# Changing a minibinder against a YdeI/OmpD-associated protein

The target is a bacterial YdeI/OmpD-associated family protein, or possibly one domain of it.

Target sequence: MNKKGILPTALHEIPKDIEKVLMLDENLLSKWNALTPLARNEWVCWITITKKDETRQAHIDRMREELLEGKKRPCCWPGCPHRRENAKKWLKNS

Starting binder: GPVSEKDLKKMIALTEKSHKEVLKLVSPENREMVLDQQGLVLDYFKEAIKEGGNRNAFEDALEAAEQSKAFLERELGKKLDEPFAELLAFARSQ

Folding the sequences together gives this model.
């Protein structure tokens, strides 16, 4: 848990733009901290792997909405490739 | 309450069974993707065992299984309800 009460992921460090969003909403932070380290890693990786700032922001907005709806990980992607080498093969189609 | 280690190990076995059934439905070039997704789901159930079967860890694993099924359905263009039926019925009953 960092100094701001945000639980870490299994691999990726949480970048400051994501950290800021988590700190601005107690309900969102509660949903985040209820996840496992694996699930938190999925969200950070899914956001940070994007190339364009507007896509990154859209993914941050999507994370906020979906976590508040009770979802636990991003849908419809192969999962973090940095924990599994073979996952990179499928990311270029998403 | 927490989910027993015995039941989580059964979910691991059922995950493997589900993916063996999916492998019967796919061409060879999709085999690695299916096996990679099996590994992802197994990681979540193994994490739930490490966490003593706590409800949050189990629920993350169940959602990982459901969303991995959805990912495979999208990529393969096939419904996979039958291959995953036993796993999801057992897991959802917990």
């Amino acid at each position: 848990m960092n100094k701001k009460g945000i639980l870490p992921t299994a691999l990726h460090e949480i970048p400051k733009d994501i950290e800021k969003v988590l700190m601005l909403d107690e309900n969102l932070l509660s949903k985040w901290n209820a996840l496992t380290p694996l699930a938190r890693n999925e969200w950070v990786c899914w956001i940070t792997i994007t190339k364009k700032d507007e896509t990154r922001q859209a993914h941050i907005d999507r994370m906020r909405e979906e976590l508040l709806e009770g979802k636990k990980r991003p849908c419809c992607w192969p999962g973090c490739p940095h924990r599994r080498e073979n996952a990179k093969k499928w990311l270029k189609n998403s | 309450g927490p989910v027993s280690e015995k039941d989580l190990k059964k979910m691991i076995a059922l995950t493997e069974k589900s993916h063996k059934e999916v492998l019967k439905l796919v061409s060879p070039e999709n085999r690695e993707m299916v096996l990679d997704q099996q590994g992802l789901v197994l990681d979540y159930f193994k994490e739930a065992i490490k966490e003593g079967g706590n409800r949050n860890a189990f629920e993350d694993a169940l959602e990982a299984a459901e969303q991995s099924k959805a990912f495979l359905e999208r990529e393969l263009g096939k419904k996979l309800d039958e291959p995953f039926a036993e796993l999801l019925a057992f897991a959802r009953s917990q």

All structures and outcomes here are computed rather than measured, with the effect of each change inferred from a predicted interface.

## 1. Positions 22, 51 and 67

Q: What happens when the binder gets V to A at position 22, E to Q at position 51 and Q to N at position 67? Only Q67, in helix 3, has steady contacts: it lies against target C75 and hydrogen-bonds to the backbone of target R73.

A: The modelled interface improves, and this variant becomes the reference, the design that later changes build on. N67 stays against C75 without the hydrogen bond, Q51 grazes target T36 and P37, and binder E32 gains a hydrogen bond to target N86. No single change can take the credit.

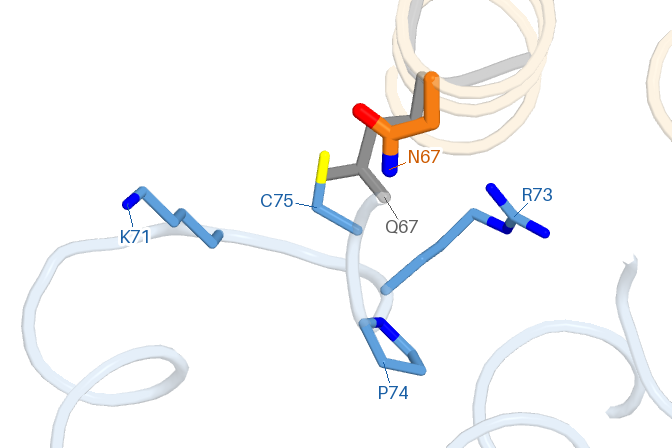
Q to N at position 67 near target K71, R73, P74 and C75, with the old side chain gray, the new one orange and target residues blue. Each close-up shows one of several predicted models, with close polar atoms joined by dashes; a bond that most other predictions lack is treated as absent in the text.

## 2. Positions 59, 60 and 71

Q: How about E to D at position 59, D to Y at position 60 and F to N at position 71? Along helix 3, E59 forms a salt bridge with target K72, D60 hydrogen-bonds to target T36, and F71 rests on target C76, W77 and P78.

A: The modelled interface deteriorates sharply, with no reliable placement for the binder, so the reference stays. A bulky tyrosine may not fit beside T36, though the shortened acid or lost aromatic ring could also be responsible.

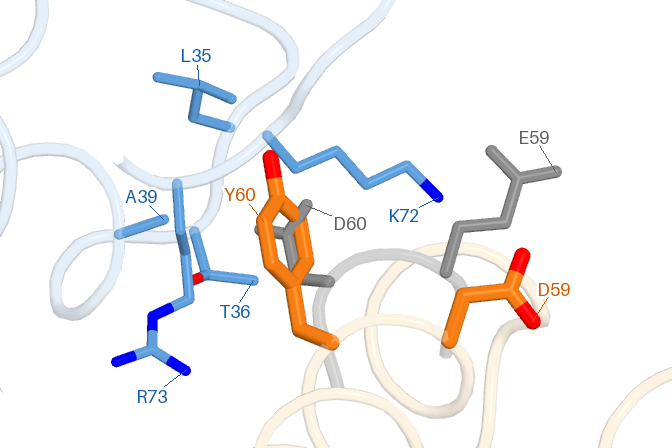
D to Y at position 60 and E to D at position 59, near target T36, K72 and R73.

## 3. Positions 70 and 78

Q: Binder A70, in helix 3, and K78, in a loop, have no consistent target contact. What comes of A to K at position 70 and K to M at position 78?

A: The pair improves the modelled interface and is carried forward. K70 only brushes target C75 and C76, and M78 finds no lasting partner, so the contacts do little to explain the gain.

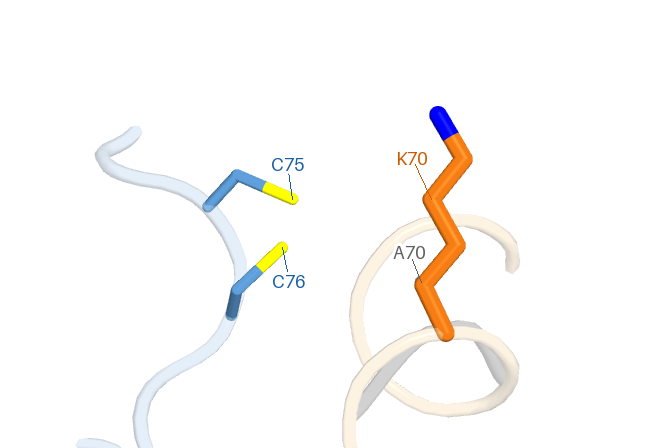
A to K at position 70, beside target C75 and C76.

## 4. Positions 56 and 64

Q: In helix 3, N56 sits against target A34, and A64 against target R73. What follows from N to F at position 56 and A to L at position 64?

A: A large deterioration of the modelled interface follows, and neither change is kept. The binder's placement becomes uncertain. Both new side chains are larger, so crowding at either site is plausible.

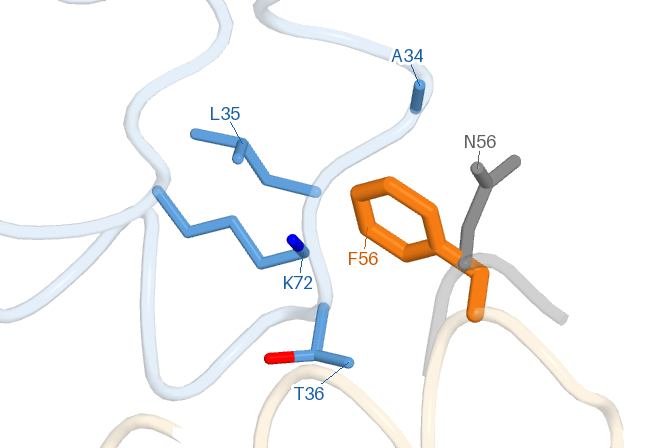
N to F at position 56, near target A34, L35, T36 and K72.

## 5. Positions 63, 70 and 74

Q: What if helix 3 takes E to W at position 63, K to F at position 70 and R to Y at position 74? E63 hydrogen-bonds to the target backbone at K72 and R73, R74 does so at C76, and K70 lightly touches target C75 and C76.

A: The modelled interface deteriorates badly, and the reference stands. W63 meets target E42, R73 and the P74 backbone, while F70 and Y74 make no steady contact. Binder D43 also loses its salt bridge to target R83. The rings seem to be poor substitutes for the flexible polar side chains here.

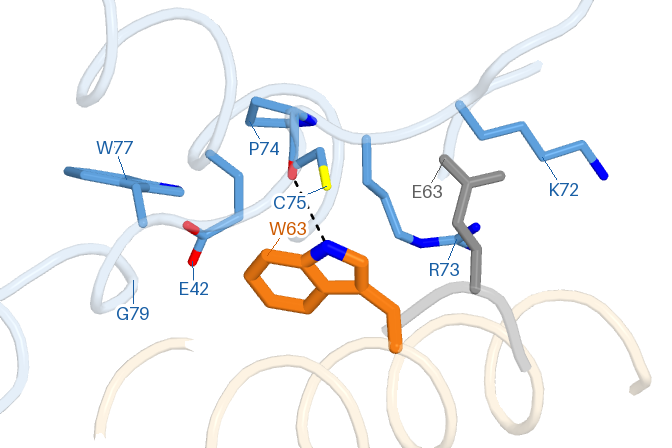
E to W at position 63, near target E42, K72, R73 and P74.

## 6. Positions 57 and 71

Q: A57 in helix 3 grazes target T36, while F71 covers target C76, W77 and P78. How do A to D at position 57 and F to V at position 71 fare?

A: They are dropped, because the modelled interface deteriorates. Both positions keep their partners, but binder E32 loses target N86 and W90, amid other shifts. Valine may cover its patch less fully than phenylalanine, although the added charge could matter too.

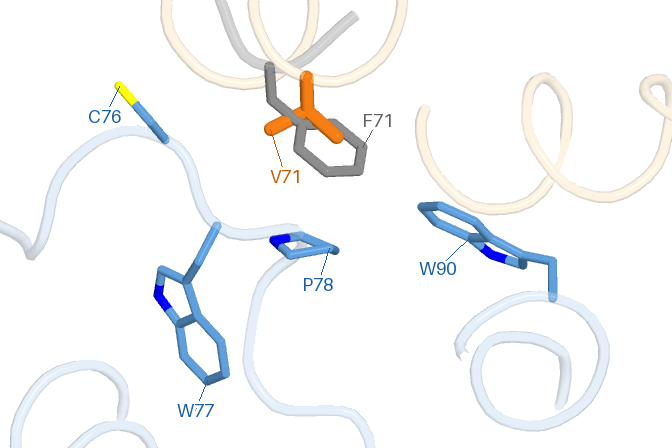
F to V at position 71, with target C76, W77, P78 and W90.

## 7. Position 80

Q: What does L to F at position 80 do? This binder loop residue has no regular contact with the target.

A: The modelled interface deteriorates, so leucine stays. F80 makes no regular contact either, which leaves the result unexplained.

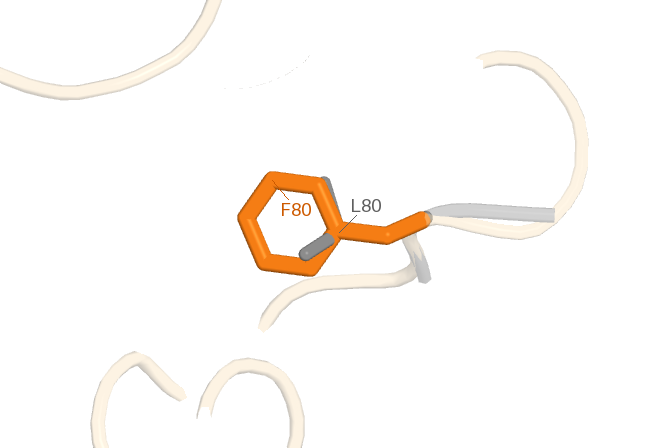
L to F at position 80, with no target residue close enough to draw.

## 8. Position 36

Q: D36 in helix 2 forms a salt bridge with target R84 and lies against target W90. What is the effect of D to I at position 36?

A: On its own, this change makes the modelled interface deteriorate severely, and it is discarded. No dependable arrangement of the two proteins emerges. Isoleucine cannot pair with arginine's positive charge, which suggests that the salt bridge is an important anchor.

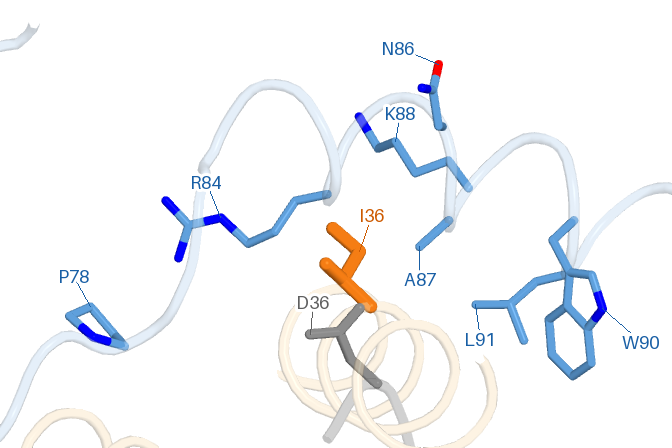
D to I at position 36, near target P78, R84, A87 and W90.

## 9. Position 40

Q: One helical turn along, L40 also leans on target R84. What about L to Y at position 40?

A: The modelled interface deteriorates steeply, and leucine is retained. Y40 reaches target E42, G79 and R84 and hydrogen-bonds to target R73. However, binder Y44 loses target A39, N56 loses target A34, and D60 loses its bond to the target T36 backbone. The larger ring probably gains its contacts by nudging the binder out of position.

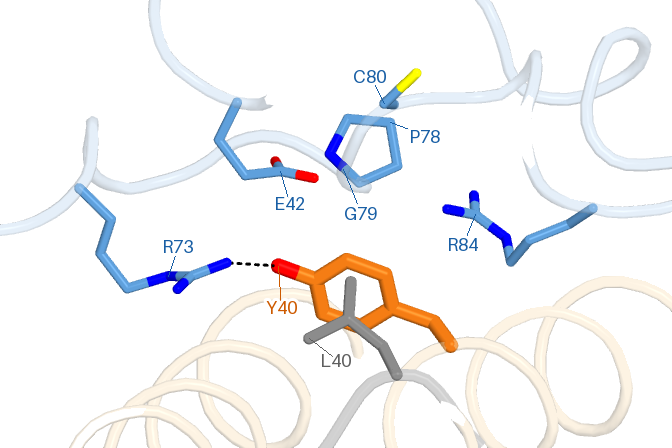
L to Y at position 40, among target E42, R73, G79 and R84.

## 10. Position 32

Q: E32 in helix 2 hydrogen-bonds to target N86, forms a salt bridge with target K89 and rests on target W90. Where does E to L at position 32 lead?

A: It leads to a large deterioration of the modelled interface and is not kept. L32 only skims N86 and W90, and binder E75 loses a salt bridge to target K92. Glutamate appears to suit this polar, positively charged stretch better than a purely hydrophobic side chain.

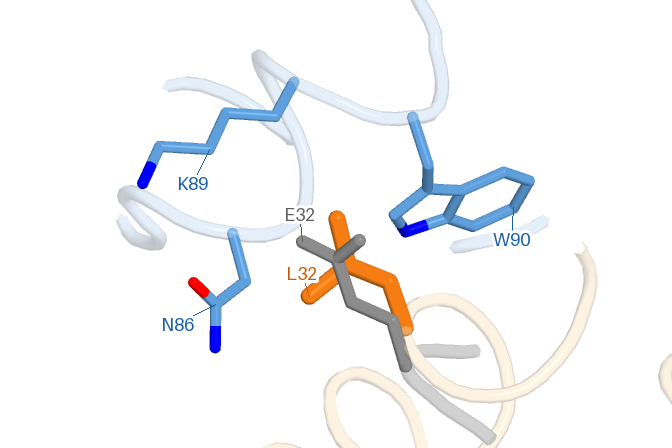
E to L at position 32, beside target N86, K89 and W90.

## 11. Positions 40 and 47

Q: What happens with L to S at position 40 and E to D at position 47? In helix 2, L40 contacts target R84, and E47 contacts target T36 and L38.

A: The modelled interface deteriorates so far that the binder cannot be placed reliably, and the reference holds. Both replacements are shorter and may fall short of their partners, but their effects cannot be separated.

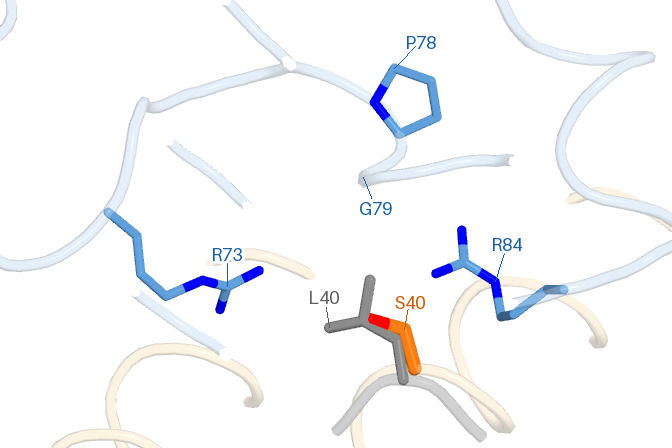
L to S at position 40, near target R73, P78, G79 and R84.

## 12. Positions 33 and 67

Q: M33 in helix 2 lies on target W90, and N67 in helix 3 on target C75. How does a variant with M to K at position 33 and N to L at position 67 compare?

A: Its modelled interface deteriorates greatly, so it is set aside. L67 keeps C75 and adds target R73, but both K33 and binder E32 lose W90, and Y44 loses a hydrogen bond to R73. Uncovering the tryptophan is one possible cause, though the leucine may contribute.

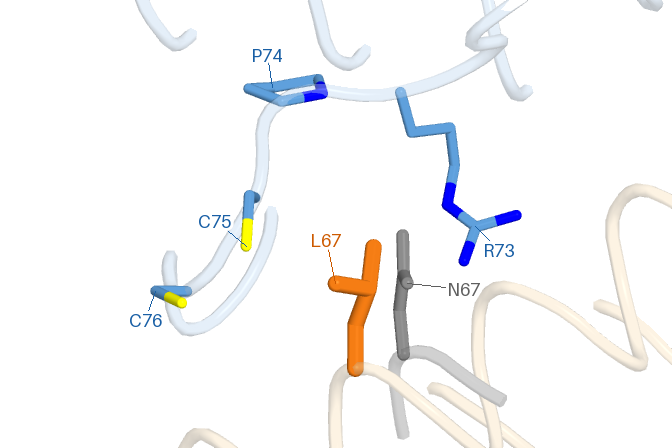
N to L at position 67, with target R73, P74, C75 and C76.

## 13. Positions 47, 51 and 74

Q: What results from E to L at position 47, Q to N at position 51 and R to M at position 74? E47 rests on target T36 and L38, Q51 grazes target T36 and P37, and R74 hydrogen-bonds to the target C76 backbone.

A: The modelled interface deteriorates heavily, and none is adopted. L47 and N51 lose steady contact, M74 touches C76 without the hydrogen bond, and the salt bridge between binder D43 and target R83 disappears. This end of helix 2 may have loosened, though the lost backbone bond could also count.

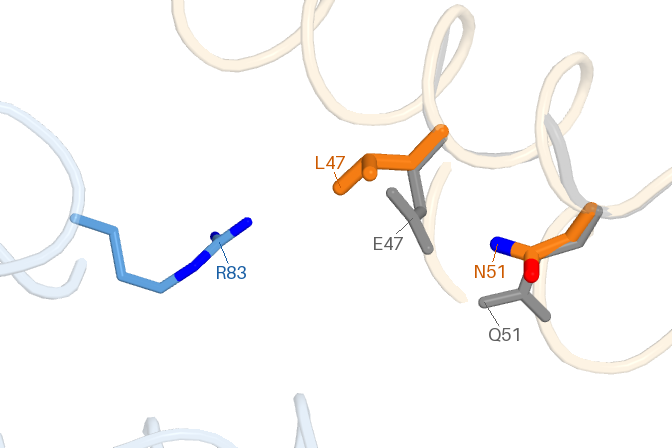
E to L at position 47 and Q to N at position 51, with target R83 and the old binder laid onto the new pose.

## 14. Positions 36, 56 and 71

Q: D36 pairs with target R84, N56 touches target A34, and F71 covers target C76 through P78. What of D to F at position 36, N to I at position 56 and F to E at position 71?

A: Together they make the modelled interface deteriorate sharply, leaving the reference in place. F36 lies against target G79, C80, P81 and R84 with no salt bridge, I56 makes only faint contact, and E71 retains just P78. Removing a charge beside arginine and adding one on a nonpolar patch could both be costly.

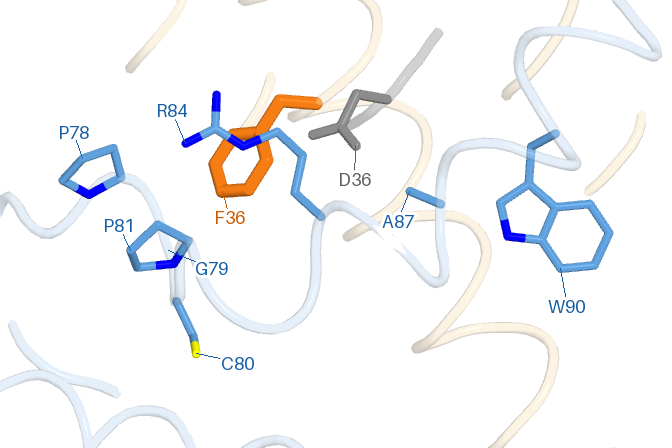
D to F at position 36, near target G79, C80, P81, R84 and W90.

## 15. Position 64

Q: The small side chain of A64 sits against target R73. What does A to D at position 64 bring?

A: The modelled interface deteriorates drastically, and alanine stays. The prediction offers no trustworthy placement. An acid could in principle pair with arginine, but this spot may be too tight for a larger, charged group, which would also fit the leucine in variant 4.

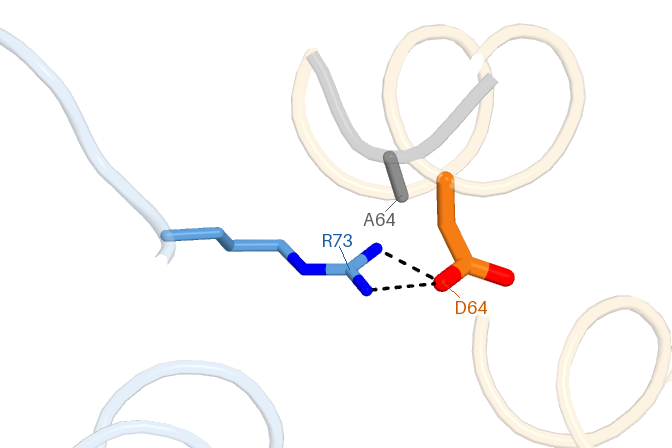
A to D at position 64, next to target R73.

## 16. Position 60

Q: D60 touches target T36 and K72, and hydrogen-bonds to both the side chain and backbone of T36. What is the effect of D to E at position 60?

A: The modelled interface improves greatly, making this the new reference. E60 preserves those contacts and adds target L35 and A39. Its extra methylene probably fills the site better while keeping the same acidic group. Some contacts vanish elsewhere, including binder E32's bond to target N86 and E75's salt bridge to target K92, so those appear dispensable.

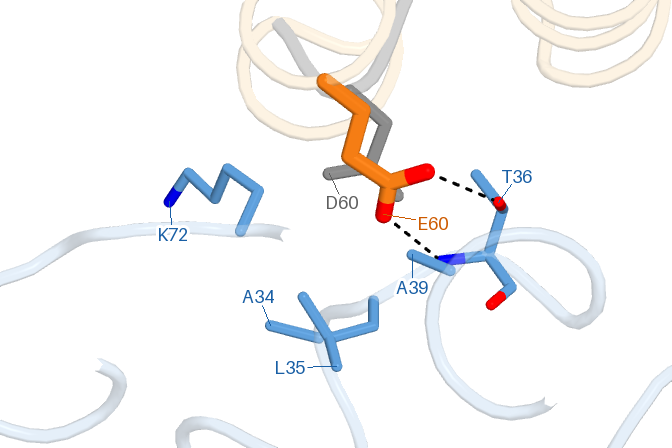
D to E at position 60, among target A34, L35, T36, A39 and K72.

## 17. Positions 44, 57 and 60

Q: How do Y to F at position 44, A to L at position 57 and E to R at position 60 fare? Y44 in helix 2 hydrogen-bonds to target R73 and the L38 backbone, A57 grazes target T36, and E60 bonds to T36 beside target K72.

A: The modelled interface deteriorates severely, with no clear docking position, and the reference is kept. Arginine may be repelled by K72, and phenylalanine lacks tyrosine's hydrogen-bonding hydroxyl. Either could contribute, as could leucine's added bulk.

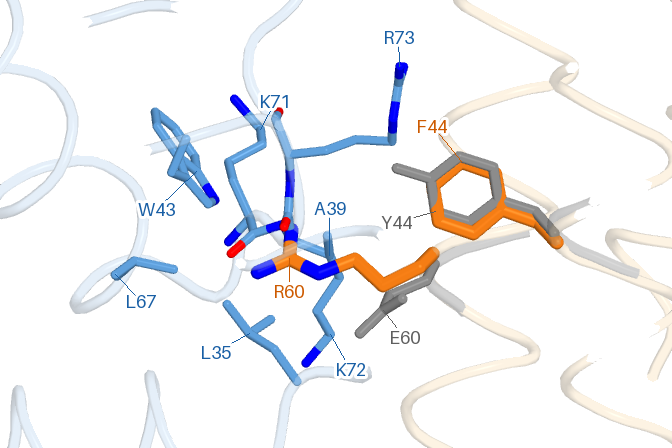
E to R at position 60 and Y to F at position 44, laid onto the earlier design's pose near target L35, A39, K72 and R73.

## 18. Position 76

Q: Binder L76, in helix 3, has no persistent target contact. What follows from L to V at position 76?

A: The modelled interface is essentially unchanged, and the reference keeps its leucine. V76 likewise has no steady partner, consistent with a mild substitution outside the contact surface.

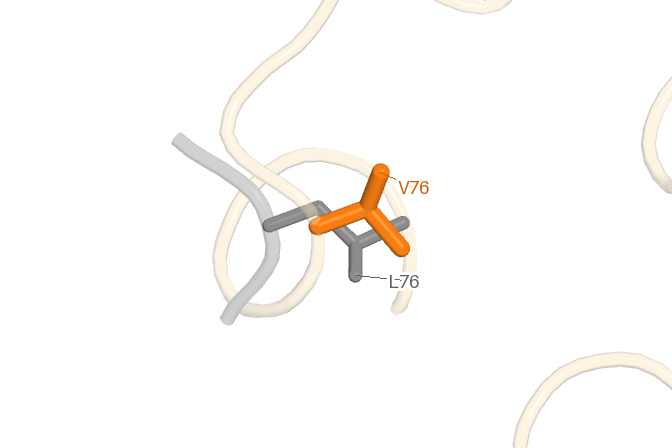
L to V at position 76, with no target residue near enough to show.

## What the predictions favor

The best design is variant 16, whose modelled interface is greatly improved over the start. It carries V to A at position 22, E to Q at position 51, D to E at position 60, Q to N at position 67, A to K at position 70 and K to M at position 78.

Final binder: GPVSEKDLKKMIALTEKSHKEALKLVSPENREMVLDQQGLVLDYFKEAIKQGGNRNAFEEALEAAENSKKFLERELGMKLDEPFAELLAFARSQ

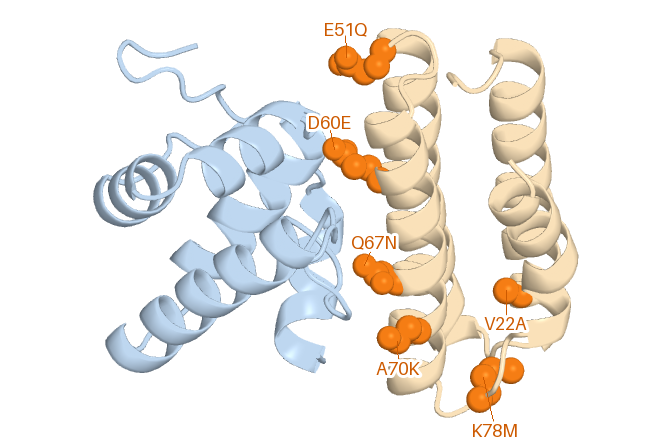
The whole final complex, with the target pale blue, the binder pale orange and side chains that differ from the start as orange spheres.

The predictions favor a binder whose helices 2 and 3 present well-placed acids to a target surface rich in lysine and arginine. Single changes give the clearest evidence: glutamate at 60 for target T36 and its neighbors, aspartate at 36 for target R84, and glutamate at 32 near target W90. They also favor leucine over tyrosine at 40, against target R84, and alanine over aspartate at 64, against target R73.

Other preferences are less certain, since they rest on combined changes or on contacts alone. The final model places hydrophobic M33 on target W90 and aromatic F71 on target W77 and P78. Binder Q37, Y44, E63 and R74 hydrogen-bond to the target backbone, while D43 and E59 pair with target R83 and K72, respectively.

The predictions argue against replacing the key acids with hydrophobic residues, enlarging positions 40 and 64, or adding an acid simply because an arginine is nearby. The largest predicted gain comes from keeping the chemistry at position 60 and extending its reach by one carbon.